Substitutions in a minibinder against a response regulatory domain

The target was a response regulatory domain-containing protein from Sphingobacteriaceae.

Target sequence: MEKKVAVLEDDQDIRELVEFILSEAGFEVISYDRVARFWAGLRKAKPDLFLLDIMLPDGNGLDICKKLRSAQDTANIPIVVMSAAYDDVGSECVGSEFLKKPFNVSDLISRVQRLISEVGKKNR

Starting minibinder sequence: QPIDIAEITPAELDRHFDESGGSPAALFARFPGYSKEDLAAFLRRPENAAVFANPRQRSFLAEVARRRRQ

Folding the sequences together gives this model.
Amino acid sequence: MEKKVAVLEDDQDIRELVEFILSEAGFEVISYDRVARFWAGLRKAKPDLFLLDIMLPDGNGLDICKKLRSAQDTANIPIVVMSAAYDDVGSECVGSEFLKKPFNVSDLISRVQRLISEVGKKNR
Amino acid sequence: QPIDIAEITPAELDRHFDESGGSPAALFARFPGYSKEDLAAFLRRPENAAVFANPRQRSFLAEVARRRRQ
């Protein structure tokens, strides 16, 4: 019923605020503070969108994006990549959108809503 | 004494933070009436996006979010 967003962000305050913002916008949110926990939870989560930070203590969000794109069960799930350090790395994570920190909350919400809606149209 | 987070700016938040001794919990005690809607409205203002880059401001706002969930 509610669309689900998987959030991977190691900063506790940012992670909790993003979870709050997306929940208030009507999304179910499953958040992870580490790459290892993200992979461990992924099969059960079945998200409709991934929101990934690039710089993580135990990995890199662009590497995660490449792996998600190479796996058939996740290849078509939209990905938004967040970073303060990168502006555009689209060739490394094909079909993803890039959100520079600090981001506008309304932009984050509308981008998530649009990307999830676009997948639903293609799959019907 | 109650302060309405929906009506303040990040600069006003910093001033209140300093007046409360620099503790997010002490500052939160001065804003006891926050609703989830008030926090959401504050965060949606375009001029407030910079709070995500400010560790002190985002720590306070995360504390507000945690307390409203409990």

Binding was never measured, and all structures and outcomes described here were computed predictions.

The first mutant, containing the binder substitutions A49H, F52R and R69A, was predicted to bind far more loosely than the starting design. The loop residue F52 had rested against target L17, F103 and V105, while R69 in helix 4 had formed a salt bridge with target E19. The mutant could not be placed reliably. Burying a charge among nonpolar residues was a plausible cause, though F52R was not tested alone.

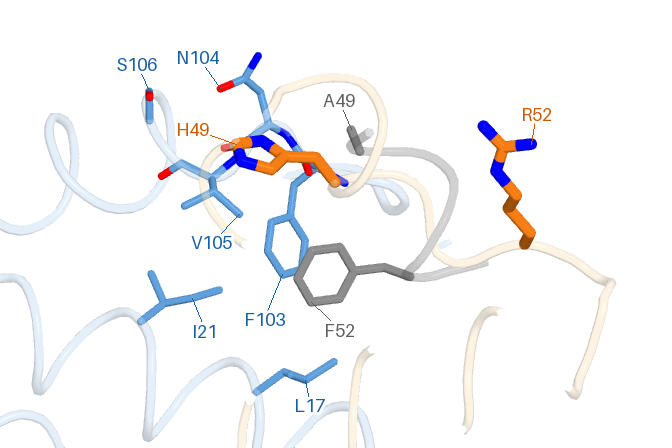
F52R and A49H laid onto the earlier pose near target L17, F103 and V105, with old side chains gray, new ones orange and target residues blue. The close-ups each come from a single predicted structure, whose polar contacts are dashed; a bond that most other predictions lack is treated as absent in the text.

For the E7D and R44N mutant, predicted binding deteriorated sharply. E7 lay in a loop without steady target contact, and R44 in helix 3 had only grazed target E24, V105, S106 and I109. These sparse contacts did not explain why no dependable complex emerged.

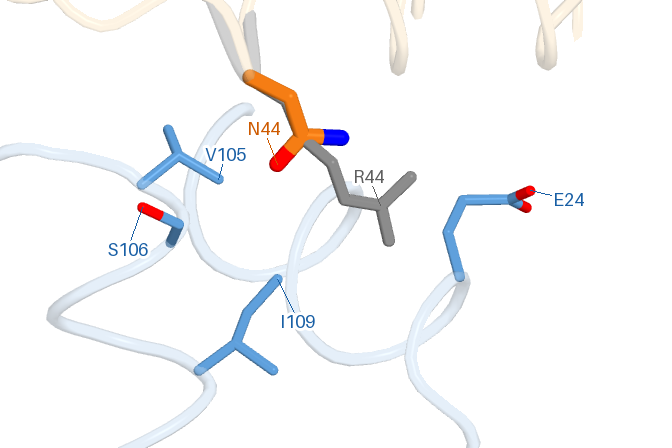
R44N near target E24, V105, S106 and I109.

The loop substitutions A49Q and A50N amounted to a predicted improvement and gave the new running best. Whereas A49 had hardly reached the target, Q49 lay against target N104, made a backbone-to-backbone hydrogen bond with V105 and hydrogen bonded to S106, including its backbone. Binder F52 also gained contact with target I14 and V18. Since N50 only brushed target N104, the longer, polar glutamine seemed the likelier contributor, although the two were not separated.

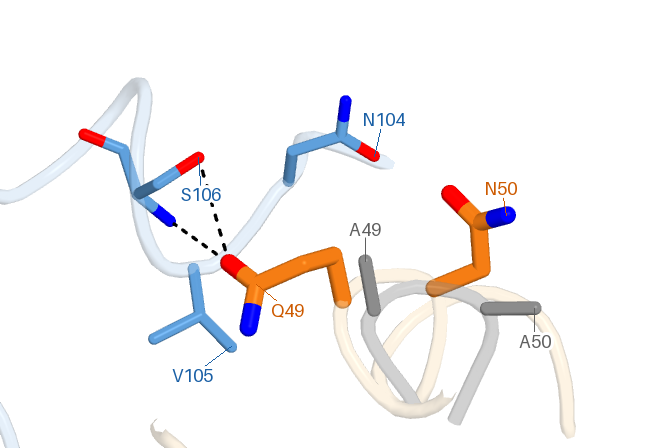
A49Q and A50N beside target N104, V105 and S106, with the old binder laid onto the new pose.

The computed consequence of A40E, L43I and S59D was greatly weakened binding. In helix 3, A40 had touched target F20 and E24, and L43 had touched F20, I21 and V105; S59 in helix 4 had skimmed target D13. No reliable pose remained, possibly because the new carboxylates were repelled by these acidic target residues.

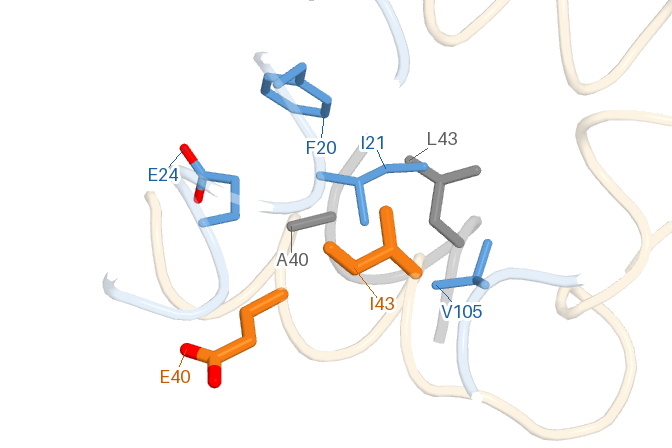
L43I and A40E near target F20, I21, E24 and V105.

The sequence containing P10L, A25E and R68Q was predicted to bind more tightly and became the running best. These positions, in helices 1, 2 and 4 respectively, had no steady target contact before or after. Elsewhere, binder K36 gained packing against target E24, and Q49 added a hydrogen bond to the backbone of target V105, suggesting an indirect effect.

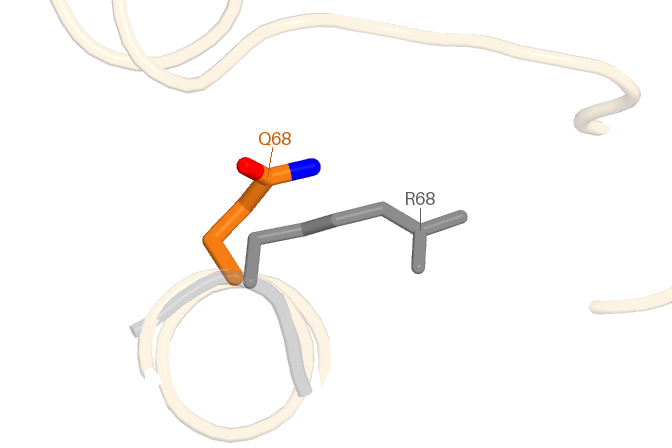
R68Q, with no target residue close enough to be drawn.

With R44N, Q49A and L61F, modelled binding deteriorated greatly. A49 still touched target N104 but lost the hydrogen bonds to V105 and S106. In helix 4, F61 only grazed target L17, against which leucine had packed, while position 44 stayed peripheral. The missing hydrogen bonds offered a likely, if partial, explanation.

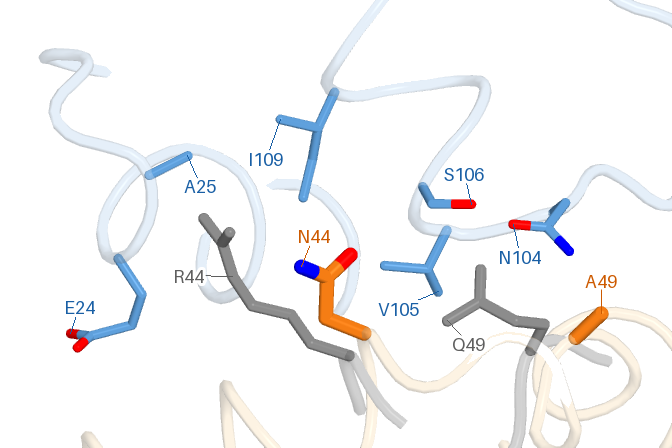
Q49A and R44N near target E24, N104, V105, S106 and I109.

Together, L39M, L43Q and R58K were a large predicted setback. L39 and L43 in helix 3 had covered target F20, with L43 also reaching I21, and R58 in helix 4 had lain along target D13, I14 and L17. The mutant had no trustworthy placement. A polar glutamine may have suited the hydrophobic patch poorly, but the other substitutions could also have mattered.

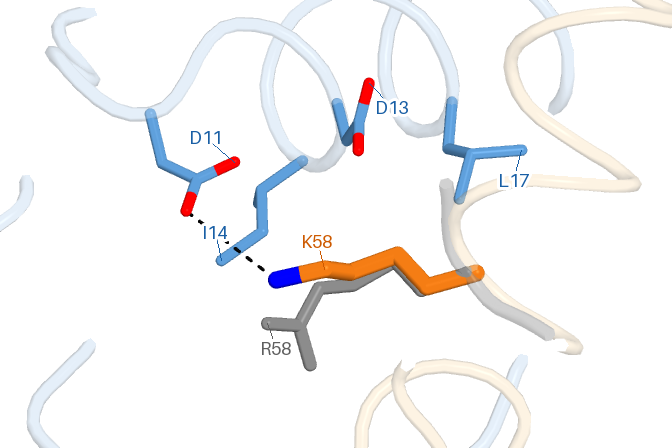
R58K near target D11, D13, I14 and L17.

The predicted consequence of F52I and A65S was weakened binding. F52 had spanned target I14, L17, V18, I21 and F103; isoleucine kept I14 and F103 but exchanged the rest for K101 and P102. S65 in helix 4 touched target F20 as alanine had. The smaller, branched residue at 52 apparently could not match the ring's reach into the target helix.

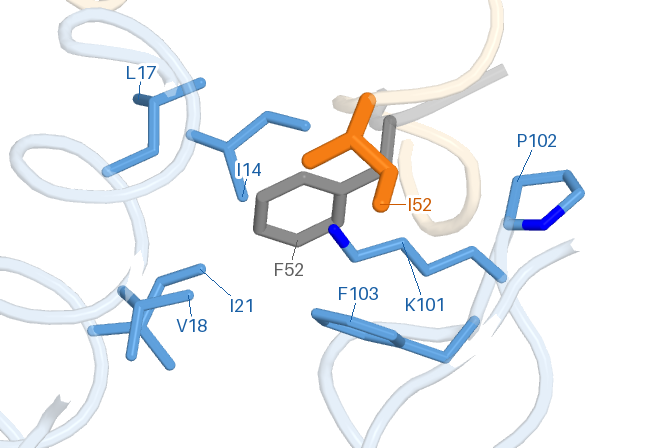
F52I among target I14, L17, V18, I21, K101, P102 and F103.

The mutant carrying L61E and R66E was expected to bind much more loosely. In helix 4, L61 had rested on target L17, while R66 had formed a salt bridge with target D13 and lain against E16. No dependable complex was obtained, plausibly because one glutamate faced a nonpolar residue and the other faced like charges.

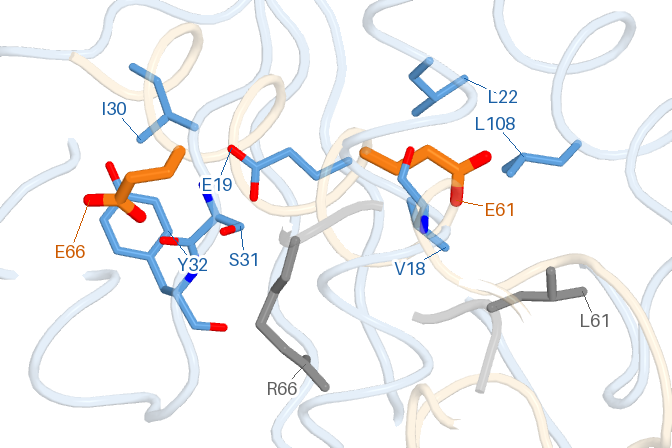
R66E and L61E laid onto the earlier pose, with target V18, E19, L22 and Y32 among the residues drawn.

For L39R and F52V, predicted binding fell steeply. L39 had contacted target F20, and F52 had linked the target helix around L17 to F103. The binder no longer settled into a reliable position, perhaps because adding a charge and shrinking a side chain compromised both hydrophobic contacts.

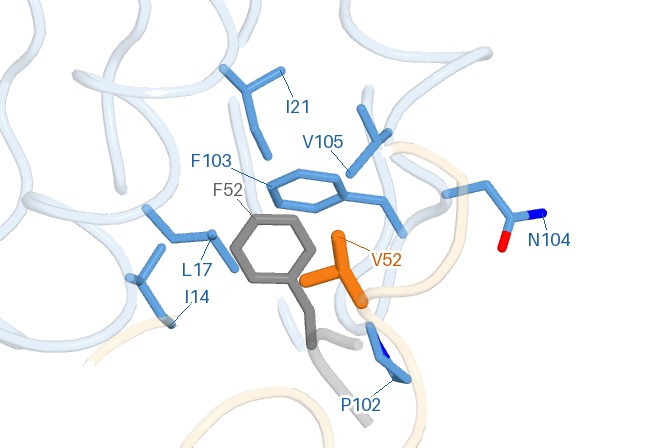
F52V near target I14, L17, I21 and F103.

The combination of L43I, N50Q and R69Y was a major computed setback. I43 retained target F20 and I21 and added V105, and Q50 gained a hydrogen bond to target N104. Y69, however, merely brushed target F20, whereas arginine had formed salt bridges with E16 and E19. The lost charge pairing may have outweighed the added contacts.

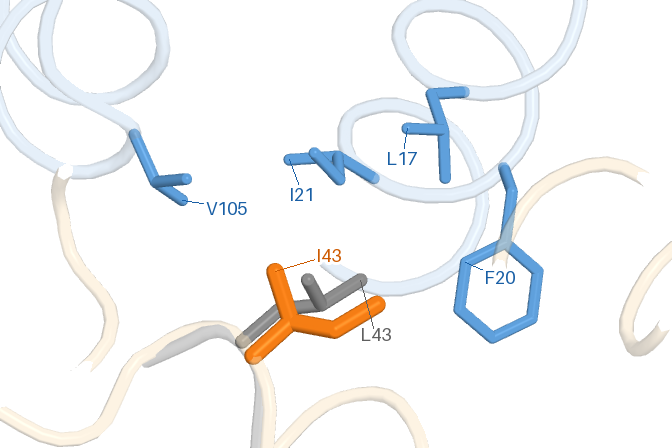
L43I beside target L17, F20, I21 and V105.

R44Q, A62L and R66K resulted in much weaker predicted binding. Q44 now packed against target I109, and L62 in helix 4 added target E16 to alanine's contacts with D13 and L17. K66 paired with target E16 instead of D13, and binder R69 lost its bridge to E16. Disturbed charge pairing or crowding by leucine could have been responsible.

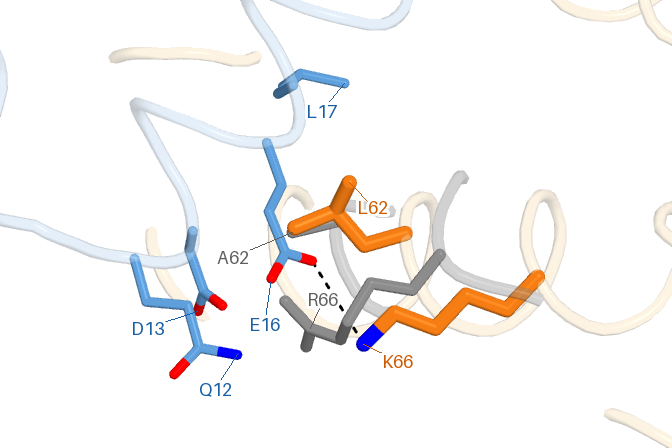
A62L and R66K near target Q12, D13, E16 and L17.

The sequence containing I8V and Q49A was modelled as binding far more loosely. Loop position 8 made no steady target contact with either side chain. A49 again kept target N104 but gave up the packing and hydrogen bonds at V105 and S106. With its companion away from the interface, Q49A was the probable cause.

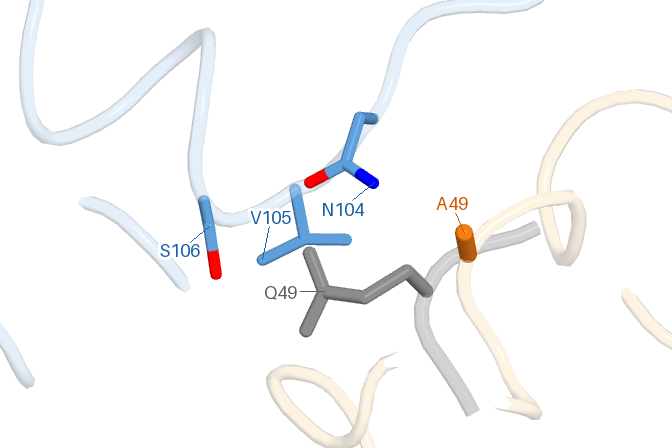
Q49A beside target N104, V105 and S106.

For the Q49L and L61F mutant, computed binding also deteriorated greatly. F61 maintained contact with target L17 this time, but L49 touched only target N104, and the hydrogen bonds disappeared. Leucine resembles glutamine in size but lacks its amide, which suggested that bulk alone was insufficient.

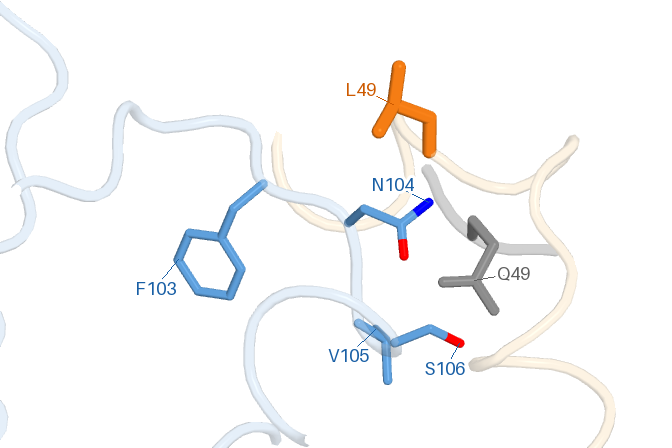
Q49L beside target F103, N104, V105 and S106.

S23D, F28L and G33S represented a predicted improvement and were carried forward. Neither the loop positions 23 and 33 nor position 28 in helix 2 steadily touched the target, before or after. Binder K36 gained a salt bridge with target E24, and binder E37 no longer sat near that like charge, while packing elsewhere was both gained and lost. Any benefit was presumably indirect.

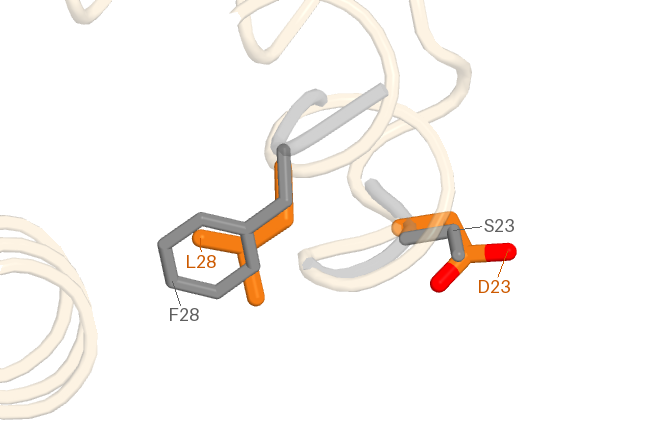
S23D and F28L, with no target residue close enough to be drawn.

The modelled consequence of I5L, in a loop, and H16L, in helix 1, was strengthened binding, and both joined the running best. Neither position had steady target contact in either form. The only interface change, binder R66 losing contact with target Q12, did not explain the gain.

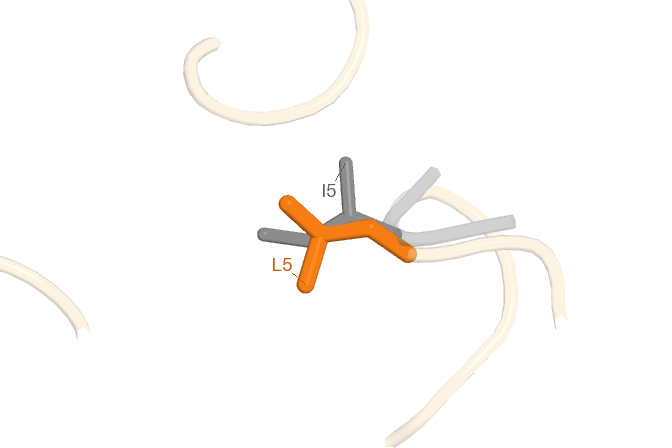
I5L, with no target residue near enough to appear.

The mutant containing A40S, N50V and S59V was predicted to bind far more loosely. A40 had fitted against target F20 and E24, which serine barely reached. V50 lost asparagine's glancing contacts with target P102 to N104, and position 59 still only skimmed target D13. Binder V51 also lost contact with target V105, and R66 its bridge to target E16, so several small losses may have accumulated.

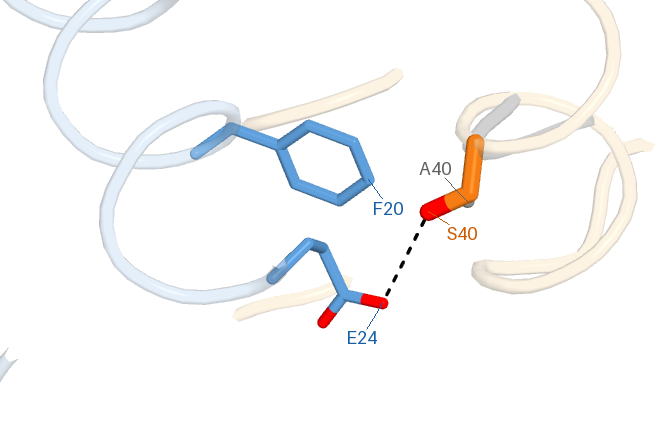
A40S beside target F20 and E24.

With K36I, L43A and Q49R, predicted binding deteriorated severely. K36 and L43 in helix 3 had both contacted target F20, K36 had paired with target E24, and Q49 had hydrogen bonded to target V105 and S106. No credible pose was found, probably because charge pairing, packing and hydrogen bonding were disturbed together.

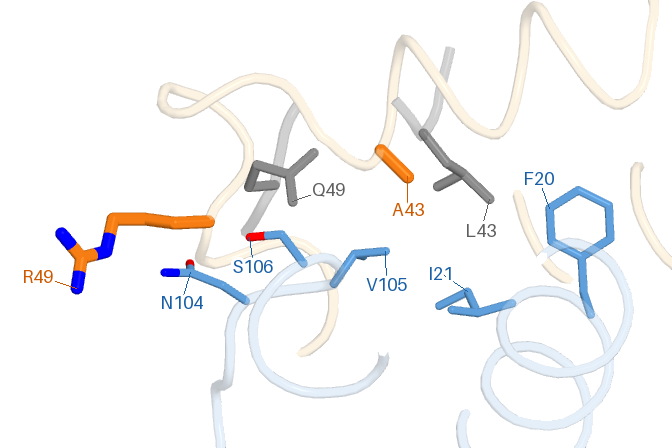
Q49R and L43A near target F20, I21, N104, V105 and S106.

The best design overall carried I5L, P10L, H16L, S23D, A25E, F28L, G33S, A49Q, A50N and R68Q. It was predicted to bind far better than the starting design, with a confidently modelled interface.

Final sequence: QPIDLAEITLAELDRLFDESGGDPEALLARFPSYSKEDLAAFLRRPENQNVFANPRQRSFLAEVARRQRQ

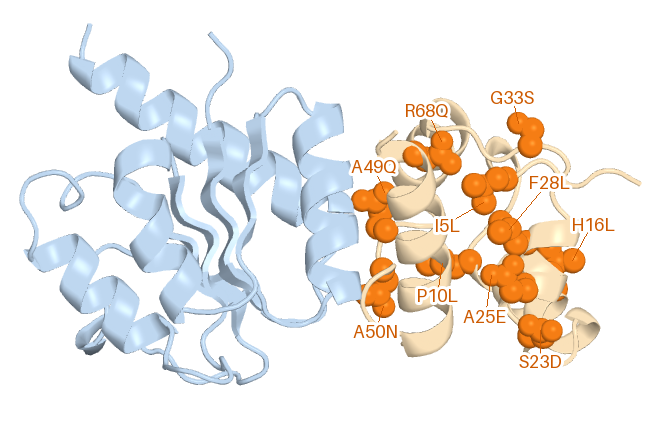
The final complex, with the target pale blue, the binder pale orange and side chains that differ from the start as orange spheres.

Against this target, the predictions favored three groups of binder residues. In the loop, glutamine at 49 hydrogen bonded to target V105 and S106, and phenylalanine at 52 reached target I14, L17, V18, I21 and F103, flanked by V51 and A53. In helix 3, leucines at 39 and 43 and a small alanine at 40 covered target F20, while lysine at 36 paired with target E24. In helix 4, arginines at 66 and 69 met the acidic surface around target D13 and E16, R58 and L61 lay on target I14 and L17 respectively, and alanines at 62 and 65 allowed close approach.

The predictions disfavored mutants that removed the amide at 49 or the ring at 52, put polar or charged groups on the hydrophobic patch, placed acids opposite the target's acids, or replaced the interface arginines. Because substitutions came in groups, these preferences remained inferences, best supported at position 49. Extra contacts did not ensure better predicted binding, whereas several favored sets of substitutions lay entirely outside the interface.